Designing a minibinder against bacterial transketolase

The surface this binder covers on bacterial transketolase combines the partly hydrophobic face of a helix, a neighboring strand and several charged side chains.

Target sequence: MESIARGSYILRDCEGTPELIIISSGSEIELAVYAAAQLGEEGKRVRVVSMPCTERFEKQDAVWRESVLPAAVRKRLVIEASIEGFWRGYAGLDGNVIGMSSFGESAPAAVLFGHFGFTRENALSTARGLLEN

Starting binder, 71 residues: DEHNMSPEEARRLAAFKERTKRSGRRQMRRLGVSEEEIERQARKMDAAESREEAMEVLLQQVRFQRDFAAR

Folding the sequences together gives this model.
């Protein structure tokens, strides 16, 4: 798939310019879509971006990168169940990250997800907070 | 009151389902999903009888799209 080779793709979009972009690279994409769908029912414009490979994304030309993550949309939420700290760069100064704060554990995923707040409720609450600020 | 869906709630559910199907078709076509599979996914959304069911169908479709894109 060409979008996978480019490191990212728009999984769910809104009409017009997004007010918020939610980015996820893994199994937590359902949390991003849940939040985006609920906020869409409230009239908010939210884009969901899947980003399986940030390195490939960064190698794309600027026009393509801008089409996925327009600089004008400063409110961004990253939901990522890994300990790779560079995700803060994709959230920016006006965004937030729902992720593991330190080194990951070997515990079952369900235990780790609950422990770090990977829930539909937290994803929605965090996204709504960004839009209200 | 709380036991039956109001006419407004029914209209909102129908609108959510139609908007979600339209968005889903657009996105699945971009991924290269067959039209037969796209229609199968749309029929799952048509069958949803509540907001909770429609939301779960949407999330299952997202899982399908993610898995398809990873192939």
């Amino acid at each position: 798939m060409e979008s996978i080779a480019r490191g990212s793709y728009i999984l769910r979009d809104c009409e017009g310019t997004p007010e918020l972009i939610i980015i996820s690279s893994g199994s937590e994409i359902e949390l991003a879509v849940y939040a985006a769908a609920q906020l869409g029912e409230e009239g908010k414009r939210v884009r969901v971006v899947s980003m399986p490979c940030t390195e490939r994304f960064e190698k794309q030309d600027a026009v393509w990168r801008e089409s996925v993550l327009p600089a004008a949309v400063r409110k961004r939420l990253v939901i990522e169940a890994s300990i790779e700290g560079f995700w803060r760069g994709y959230a920016g100064l006006d965004g937030n990250v729902i992720g593991m704060s330190s080194f990951g554990e070997s515990a079952p995923a369900a235990v780790l997800f609950g422990h770090f707040g990977f829930t539909r409720e937290n994803a929605l609450s965090t996204a709504r907070g960004l839009l209200e600020n | 009151d709380e036991h039956n869906m109001s006419p407004e709630e029914a209209r909102r559910l129908a609108a959510f389902k139609e908007r979600t199907k339209r968005s889903g078709r657009r996105q699945m076509r971009r991924l290269g999903v067959s039209e037969e599979e796209i229609e199968r996914q749309a029929r799952k959304m048509d069958a949803a009888e509540s907001r909770e069911e429609a939301m779960e169908v949407l999330l299952q479709q997202v899982r399908f799209q993610r898995d398809f894109a990873a192939r």

The target's helix presents E30, V33, Y34, A37, Q38 and E41, with R120 nearby on another helix. The strand runs from Y9 to R12 and leads into a loop at D13. The binder meets this surface with its first and third helices.

All structures and effects on binding here come from computer predictions, with nothing measured. Each variant is built from and compared with the reference, the best design so far, which is initially the starting binder.

Does Q27L+L59F+A69G make a better or a worse binder? Q27, in the binder's first helix, rests against target L11. In its third helix, L59 covers target V33 and Y34, and A69 meets I4 and Y9.

Result: A worse binder is predicted, and the mutations are dropped. The model cannot place this variant reliably. Phenylalanine may crowd the target helix, but with three contact sites changed together, the cause is uncertain.

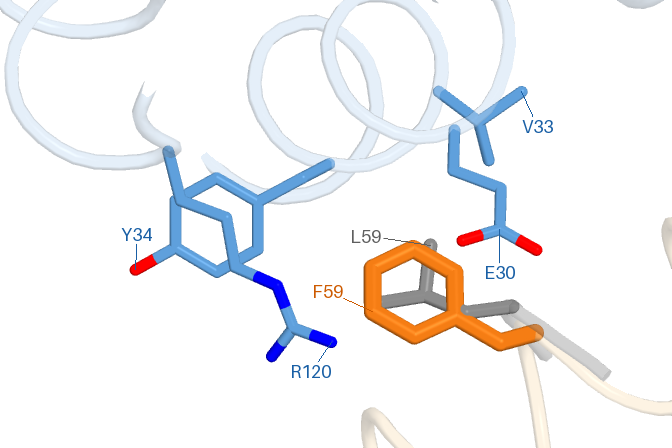
L59F beside target E30, V33, Y34 and R120, with the old side chain gray, the new one orange and target residues blue. In every panel, a dashed line is a polar contact in that particular model; the description keeps to bonds found in a majority of the models.

If F16L+R63K+A70W were made, would binding be stronger or weaker? Binder F16 lies against target E41, R63 forms a salt bridge with target E30, and A70, near the chain's end, has no lasting contact.

Result: Weaker, by prediction, so the reference stays. No dependable binding mode emerges. Leucine offers less surface than phenylalanine, and lysine keeps arginine's charge but has fewer hydrogen-bond donors. Either could matter, as could the bulky tryptophan.

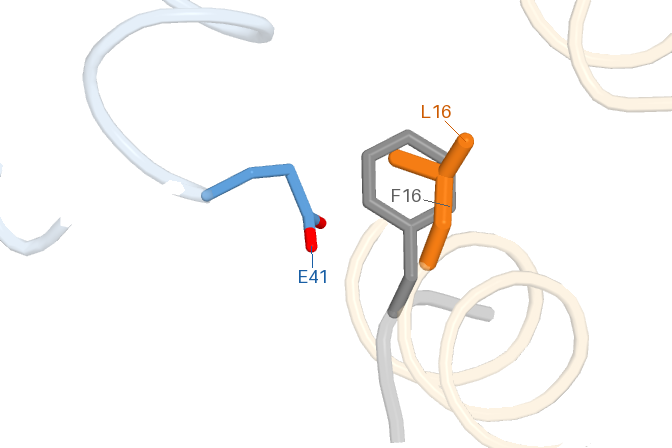
F16L beside target E41.

Does L59E+Q65A impair binding? Both sites are in the binder's third helix, where L59 sits on target V33 and Y34, and Q65 just grazes L11.

Result: Yes, binding is predicted to suffer, and the pair is discarded. The binder's position becomes uncertain. A negative charge on a hydrophobic patch, close to the acidic target E30, is a plausible cause, though Q65A may contribute.

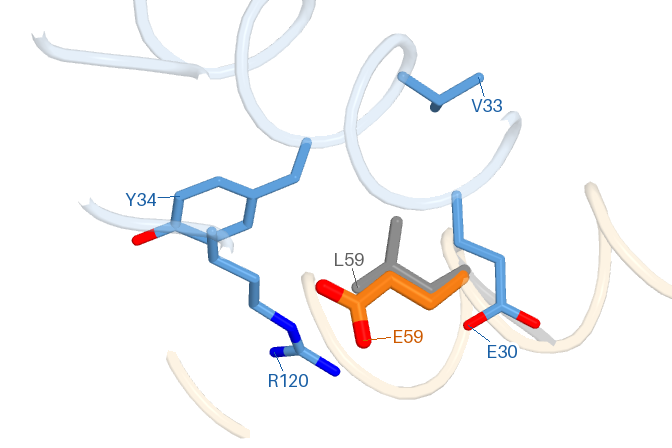
L59E overlaid on the reference pose, with target E30, V33, Y34 and R120.

With E2L+R26E+R30A, does binding drop? Binder E2, in the opening loop, and R26, in the first helix, have no regular partners, while R30 only brushes target M1.

Result: Yes, it drops in the prediction, and the reference is unchanged. There is no trustworthy pose, and the few old contacts do not explain why. One possibility is that replacing two arginines leaves the first helix too negative for an acidic target.

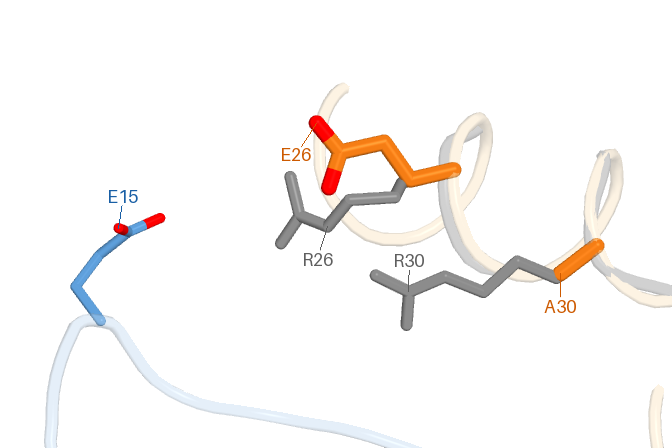
R26E and R30A overlaid on the reference pose, with target E15.

How does E56D+L59Y change affinity? Binder E56 makes a salt bridge with target R120, and L59, one helical turn along, contacts V33 and Y34.

Result: It probably lowers the predicted affinity, so neither mutation is kept. The model finds no convincing arrangement. Tyrosine may be too large for the leucine's place, although its effect cannot be separated here from shortening the acid.

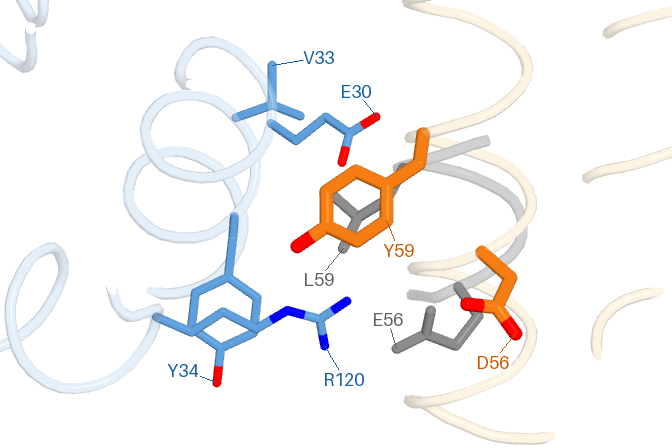
L59Y and E56D near target E30, V33, Y34 and R120.

Is the binder better or worse with R19K+R26N+L59F? R19, in its first helix, pairs with target E41 but also lies near the like-charged R12. R26 has no stable contact, and L59 leans on V33 and Y34.

Result: Worse, as modelled, and the variant is set aside without a reliable pose. Changing L59 again accompanies a loss, which suggests that leucine fits this patch well. The evidence is indirect, since other residues change each time.

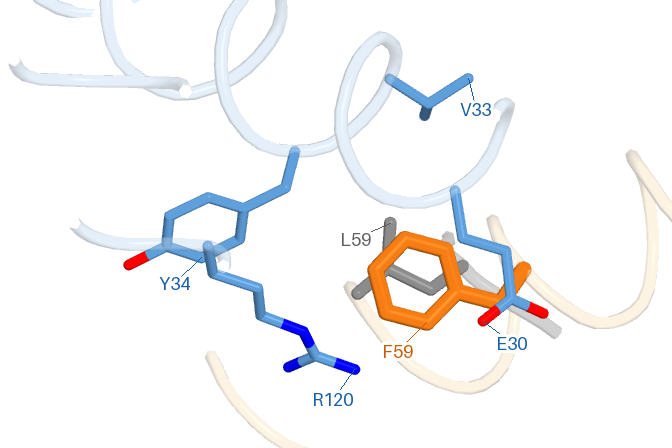
L59F among target E30, V33, Y34 and R120.

Would R30F+E56Q+R63H give stronger or weaker binding? Binder R30 lightly touches target M1, while E56 and R63 form salt bridges with target R120 and E30, respectively.

Result: Weaker binding is expected, and the reference stands. The placement is too doubtful to read contacts from. Glutamine is neutral and histidine mostly so, so both charge pairs would probably be lost, but the new phenylalanine could also be responsible.

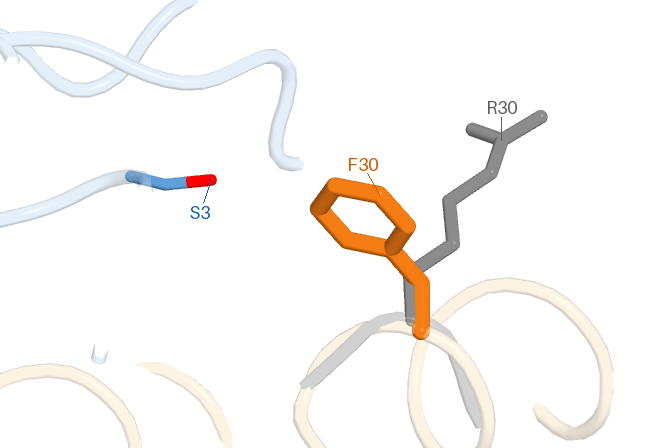
R30F overlaid on the reference pose, with target S3.

Does R26K+A69G harm binding? Binder R26 has no consistent partner, and A69, near the end of the third helix, sits against target I4 and Y9.

Result: No, predicted binding stays about the same, and without a gain the pair is not adopted. K26 also finds no partner, and G69 keeps only a faint touch on I4. The alanine's contact seems dispensable, which points toward Q27L or L59F as the cause of the first variant's loss.

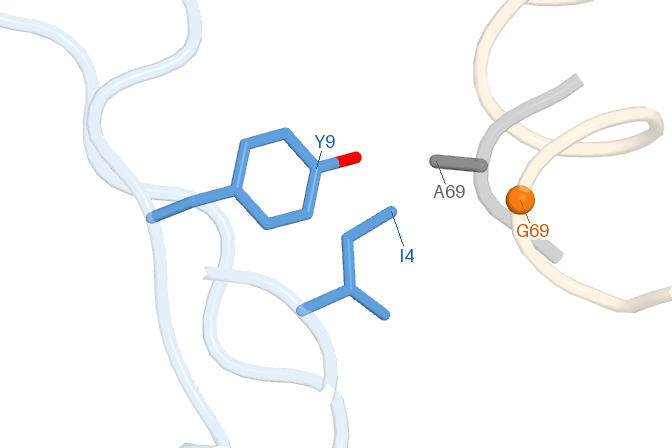
A69G beside target I4 and Y9.

Does binding fall with R22A+S23D+Q27N? All three lie in the binder's first helix. R22 makes no lasting contact, S23 grazes target D13, and Q27 rests on L11.

Result: No, predicted binding climbs sharply, and this variant becomes the reference. D23 forms a salt bridge with target R12, N27 hydrogen bonds to the backbone of L11, and A22 stays clear of the target. Short polar side chains seem well matched to this strand, with its basic residue and accessible backbone. No single mutation can take the credit.

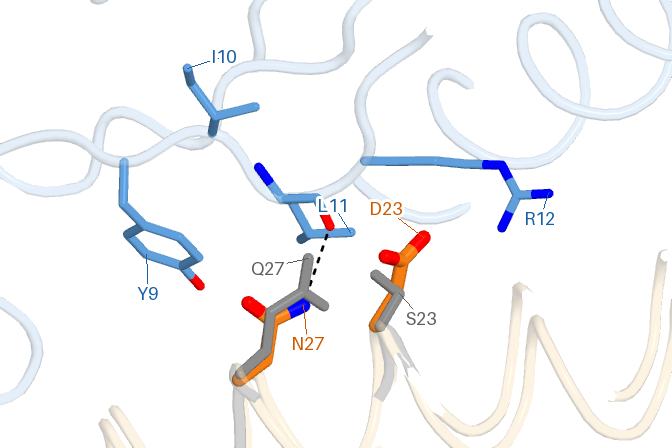
Q27N and S23D with target Y9, I10, L11 and R12, the old binder overlaid on the new pose.

What does E56D alone do to affinity? It shortens by one carbon the binder side chain that forms a salt bridge with target R120.

Result: It probably raises the predicted affinity, and it is carried forward. D56 loses the bridge, but binder R19 now lies against target C14, and R66 pairs with target E30. A small shift of the whole binder may explain these distant gains. The bridge to R120 is evidently optional here, making L59Y the likelier problem in the earlier E56D+L59Y.

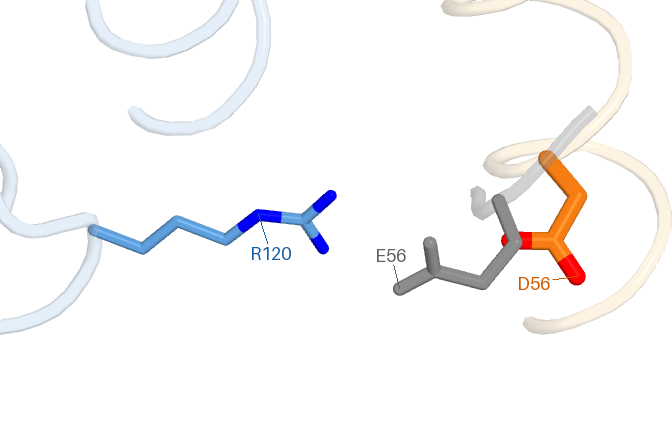
E56D near target R120.

Does R26H+M55L+L58N make the binder better or worse? In the present reference, R26 hydrogen bonds to the backbone of target I10. In the third helix, M55 spreads over target Y34, A37 and Q38, and L58 contacts V33.

Result: A much worse binder is predicted, and the mutations are rejected. The model no longer settles on a pose. Histidine may not reach the strand, leucine branches where methionine is slender, and asparagine puts a polar group against valine. Their shares of the loss are unknown.

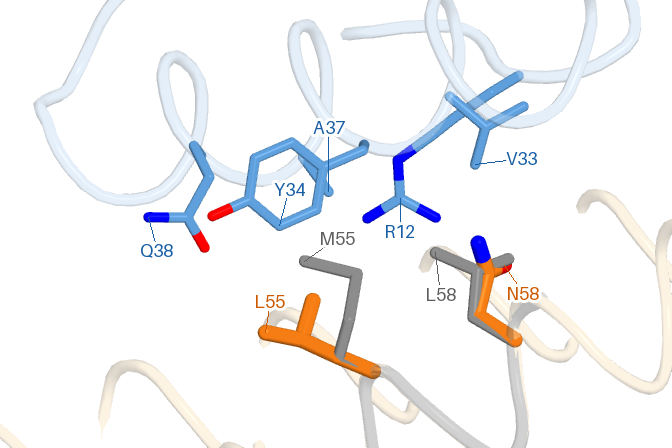
M55L and L58N overlaid on the reference pose, with target R12, V33, Y34, A37 and Q38.

Would M55F+L58I+L59F strengthen or weaken binding? Binder M55 covers target Y34, A37 and Q38, L58 meets V33, and L59 now lies against E30 and V33.

Result: Binding is predicted to be far weaker, so the reference remains. No credible pose is found even though all three replacements are hydrophobic. Shape probably matters too: two rings and a side chain that branches near the backbone may keep the helices from fitting closely.

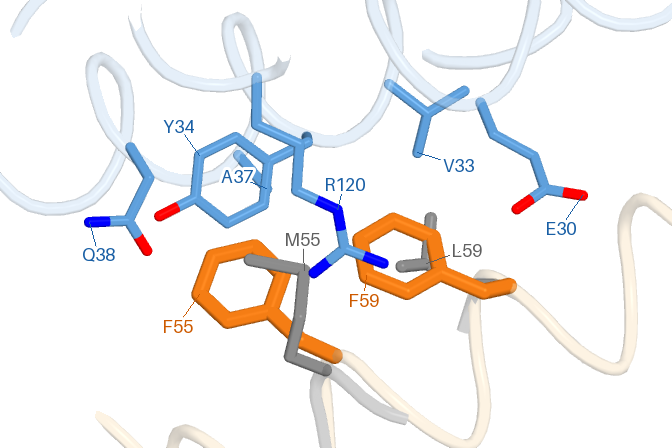
M55F and L59F overlaid on the reference pose, with target E30, V33, Y34, A37, Q38 and R120.

Does D23E+L58F impair binding? Binder D23 now rests against target R12 and hydrogen bonds to the backbone of D13, while L58 sits on V33.

Result: Yes, severely in the prediction, and the pair is dropped. The binder's placement is unresolved. Glutamate keeps the charge but may overshoot the backbone partner, and phenylalanine may crowd V33. Both enlarge a side chain already in contact, and either could account for the loss.

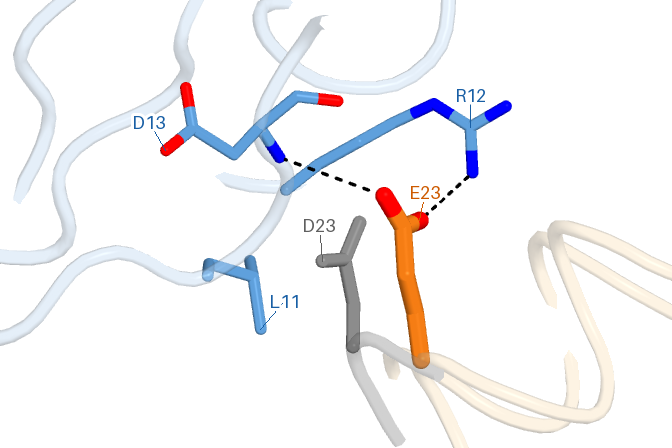
D23E near target L11, R12 and D13.

Does binding drop with D1S? The binder's first residue lies in a loop and has no regular contact with the target.

Result: No, predicted binding holds steady, and the reference is retained. Serine makes no contact either, so the charge at this tip seems to matter little.

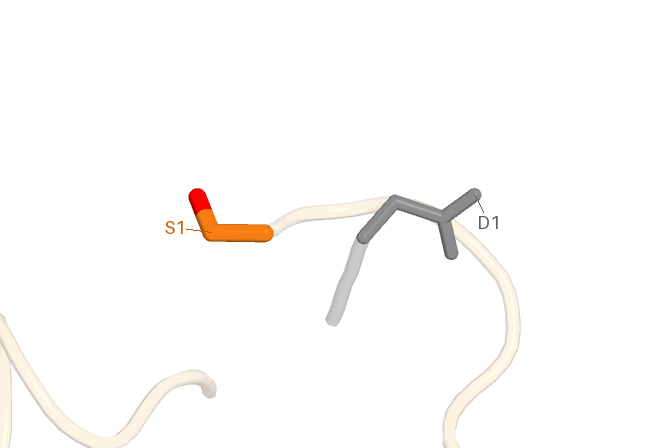
D1S, with no target residue close enough to be drawn.

How does E2L+D56E affect affinity? Neither binder E2, in the opening loop, nor D56, in the third helix, has a lasting target contact.

Result: It probably leaves the predicted affinity unchanged, and the pair is not kept. L2 stays off the target, while E56 regains the salt bridge with R120. Restoring an attractive contact need not improve the interface as a whole.

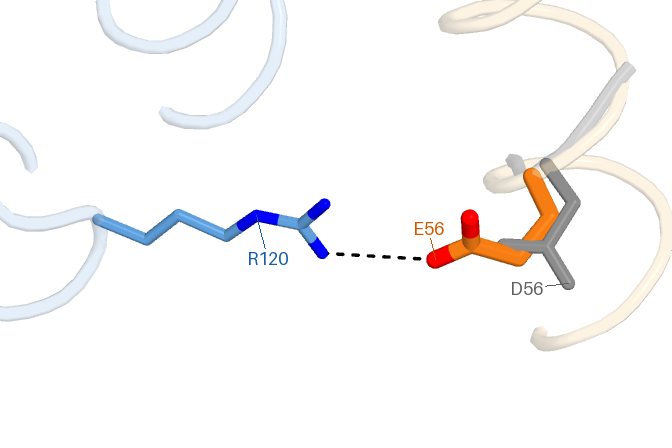
D56E near target R120.

Is the binder better or worse with L31K? L31, in its first helix, has no consistent contact with the target.

Result: Neither; it is modelled as comparable, and the reference stays. K31 hydrogen bonds to target Y9, but the salt bridge between binder R66 and target E30 disappears. The gain and the loss may cancel.

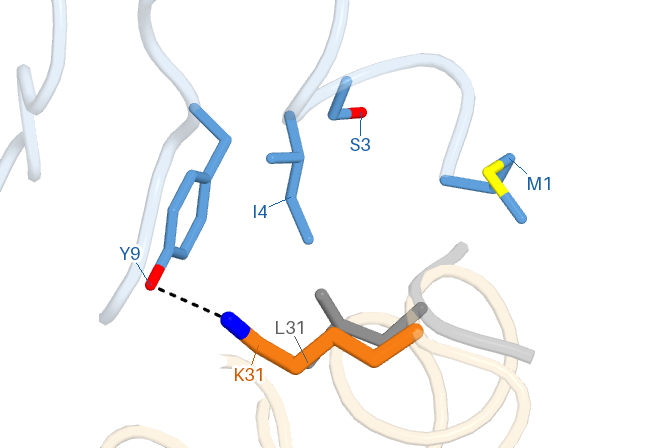
L31K with target M1, S3, I4 and Y9.

Would D23W give stronger or weaker binding? Binder D23 lies against target R12 and accepts a hydrogen bond from the backbone of D13.

Result: Far weaker, by prediction, and the mutation is discarded. No reliable pose remains. Tryptophan is much larger, uncharged and unable to accept that bond as aspartate does. This single change shows that the site is sensitive and, along with the loss for D23E+L58F, suggests a need for a short acid.

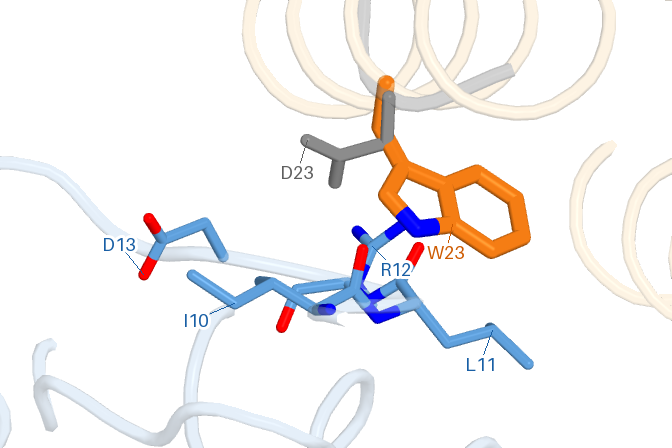
D23W overlaid on the reference pose, with target I10, L11, R12 and D13.

Does M45I+D56E impair binding? Binder M45, in the second helix, and D56, in the third, both lack regular target contacts.

Result: No, predicted binding improves, and this variant becomes the reference. E56 pairs with target R120 again, and binder R19 gains a contact with target R12, while I45 stays away from the interface. Since D56E brought no gain alongside E2L, isoleucine may help by adjusting how the binder's helices sit together. M45I is never tested alone, and the contacts do not settle the question.

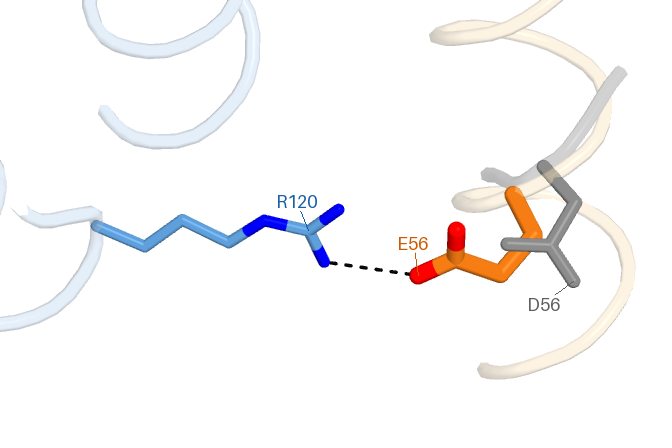
D56E beside target R120.

This design is the best overall, with a confidently modelled interface and far better predicted binding than the start. It carries R22A+S23D+Q27N+M45I, with position 56 back at its original glutamate.

Final sequence: DEHNMSPEEARRLAAFKERTKADGRRNMRRLGVSEEEIERQARKIDAAESREEAMEVLLQQVRFQRDFAAR

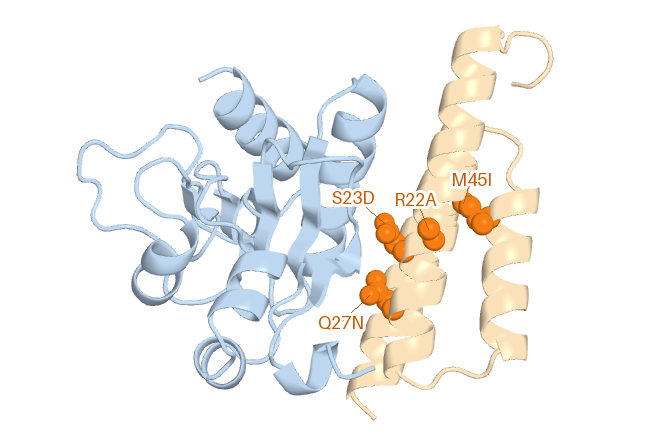
The final complex, with the target pale blue, the binder pale orange and side chains that differ from the start as orange spheres.

Along the target's strand and adjoining loop, the predictions favor polar side chains that reach the backbone. Binder D23 bonds to target D13 and lies against R12, N27 bonds to I10 and L11, and R26 bonds to I10. Binder R19 also bonds to the D13 backbone and pairs with target E15, while T20 bonds to target R12.

Against the target's helix, they favor hydrophobic side chains of moderate size: binder M55 on Y34 and A37, and L58, L59 and V62 around V33, with the larger F16 farther along by A37 and E41. Complementary charges border this patch, with binder R63 and R66 at target E30, and R51 at E41. An acid at binder position 56 suits the design, though it need not reach R120.

The predictions argue against enlarging binder position 23 and, less directly because those mutations come in groups, against aromatic or polar replacements at 55, 58 and 59. Changes at the binder's first two residues appear to offer little.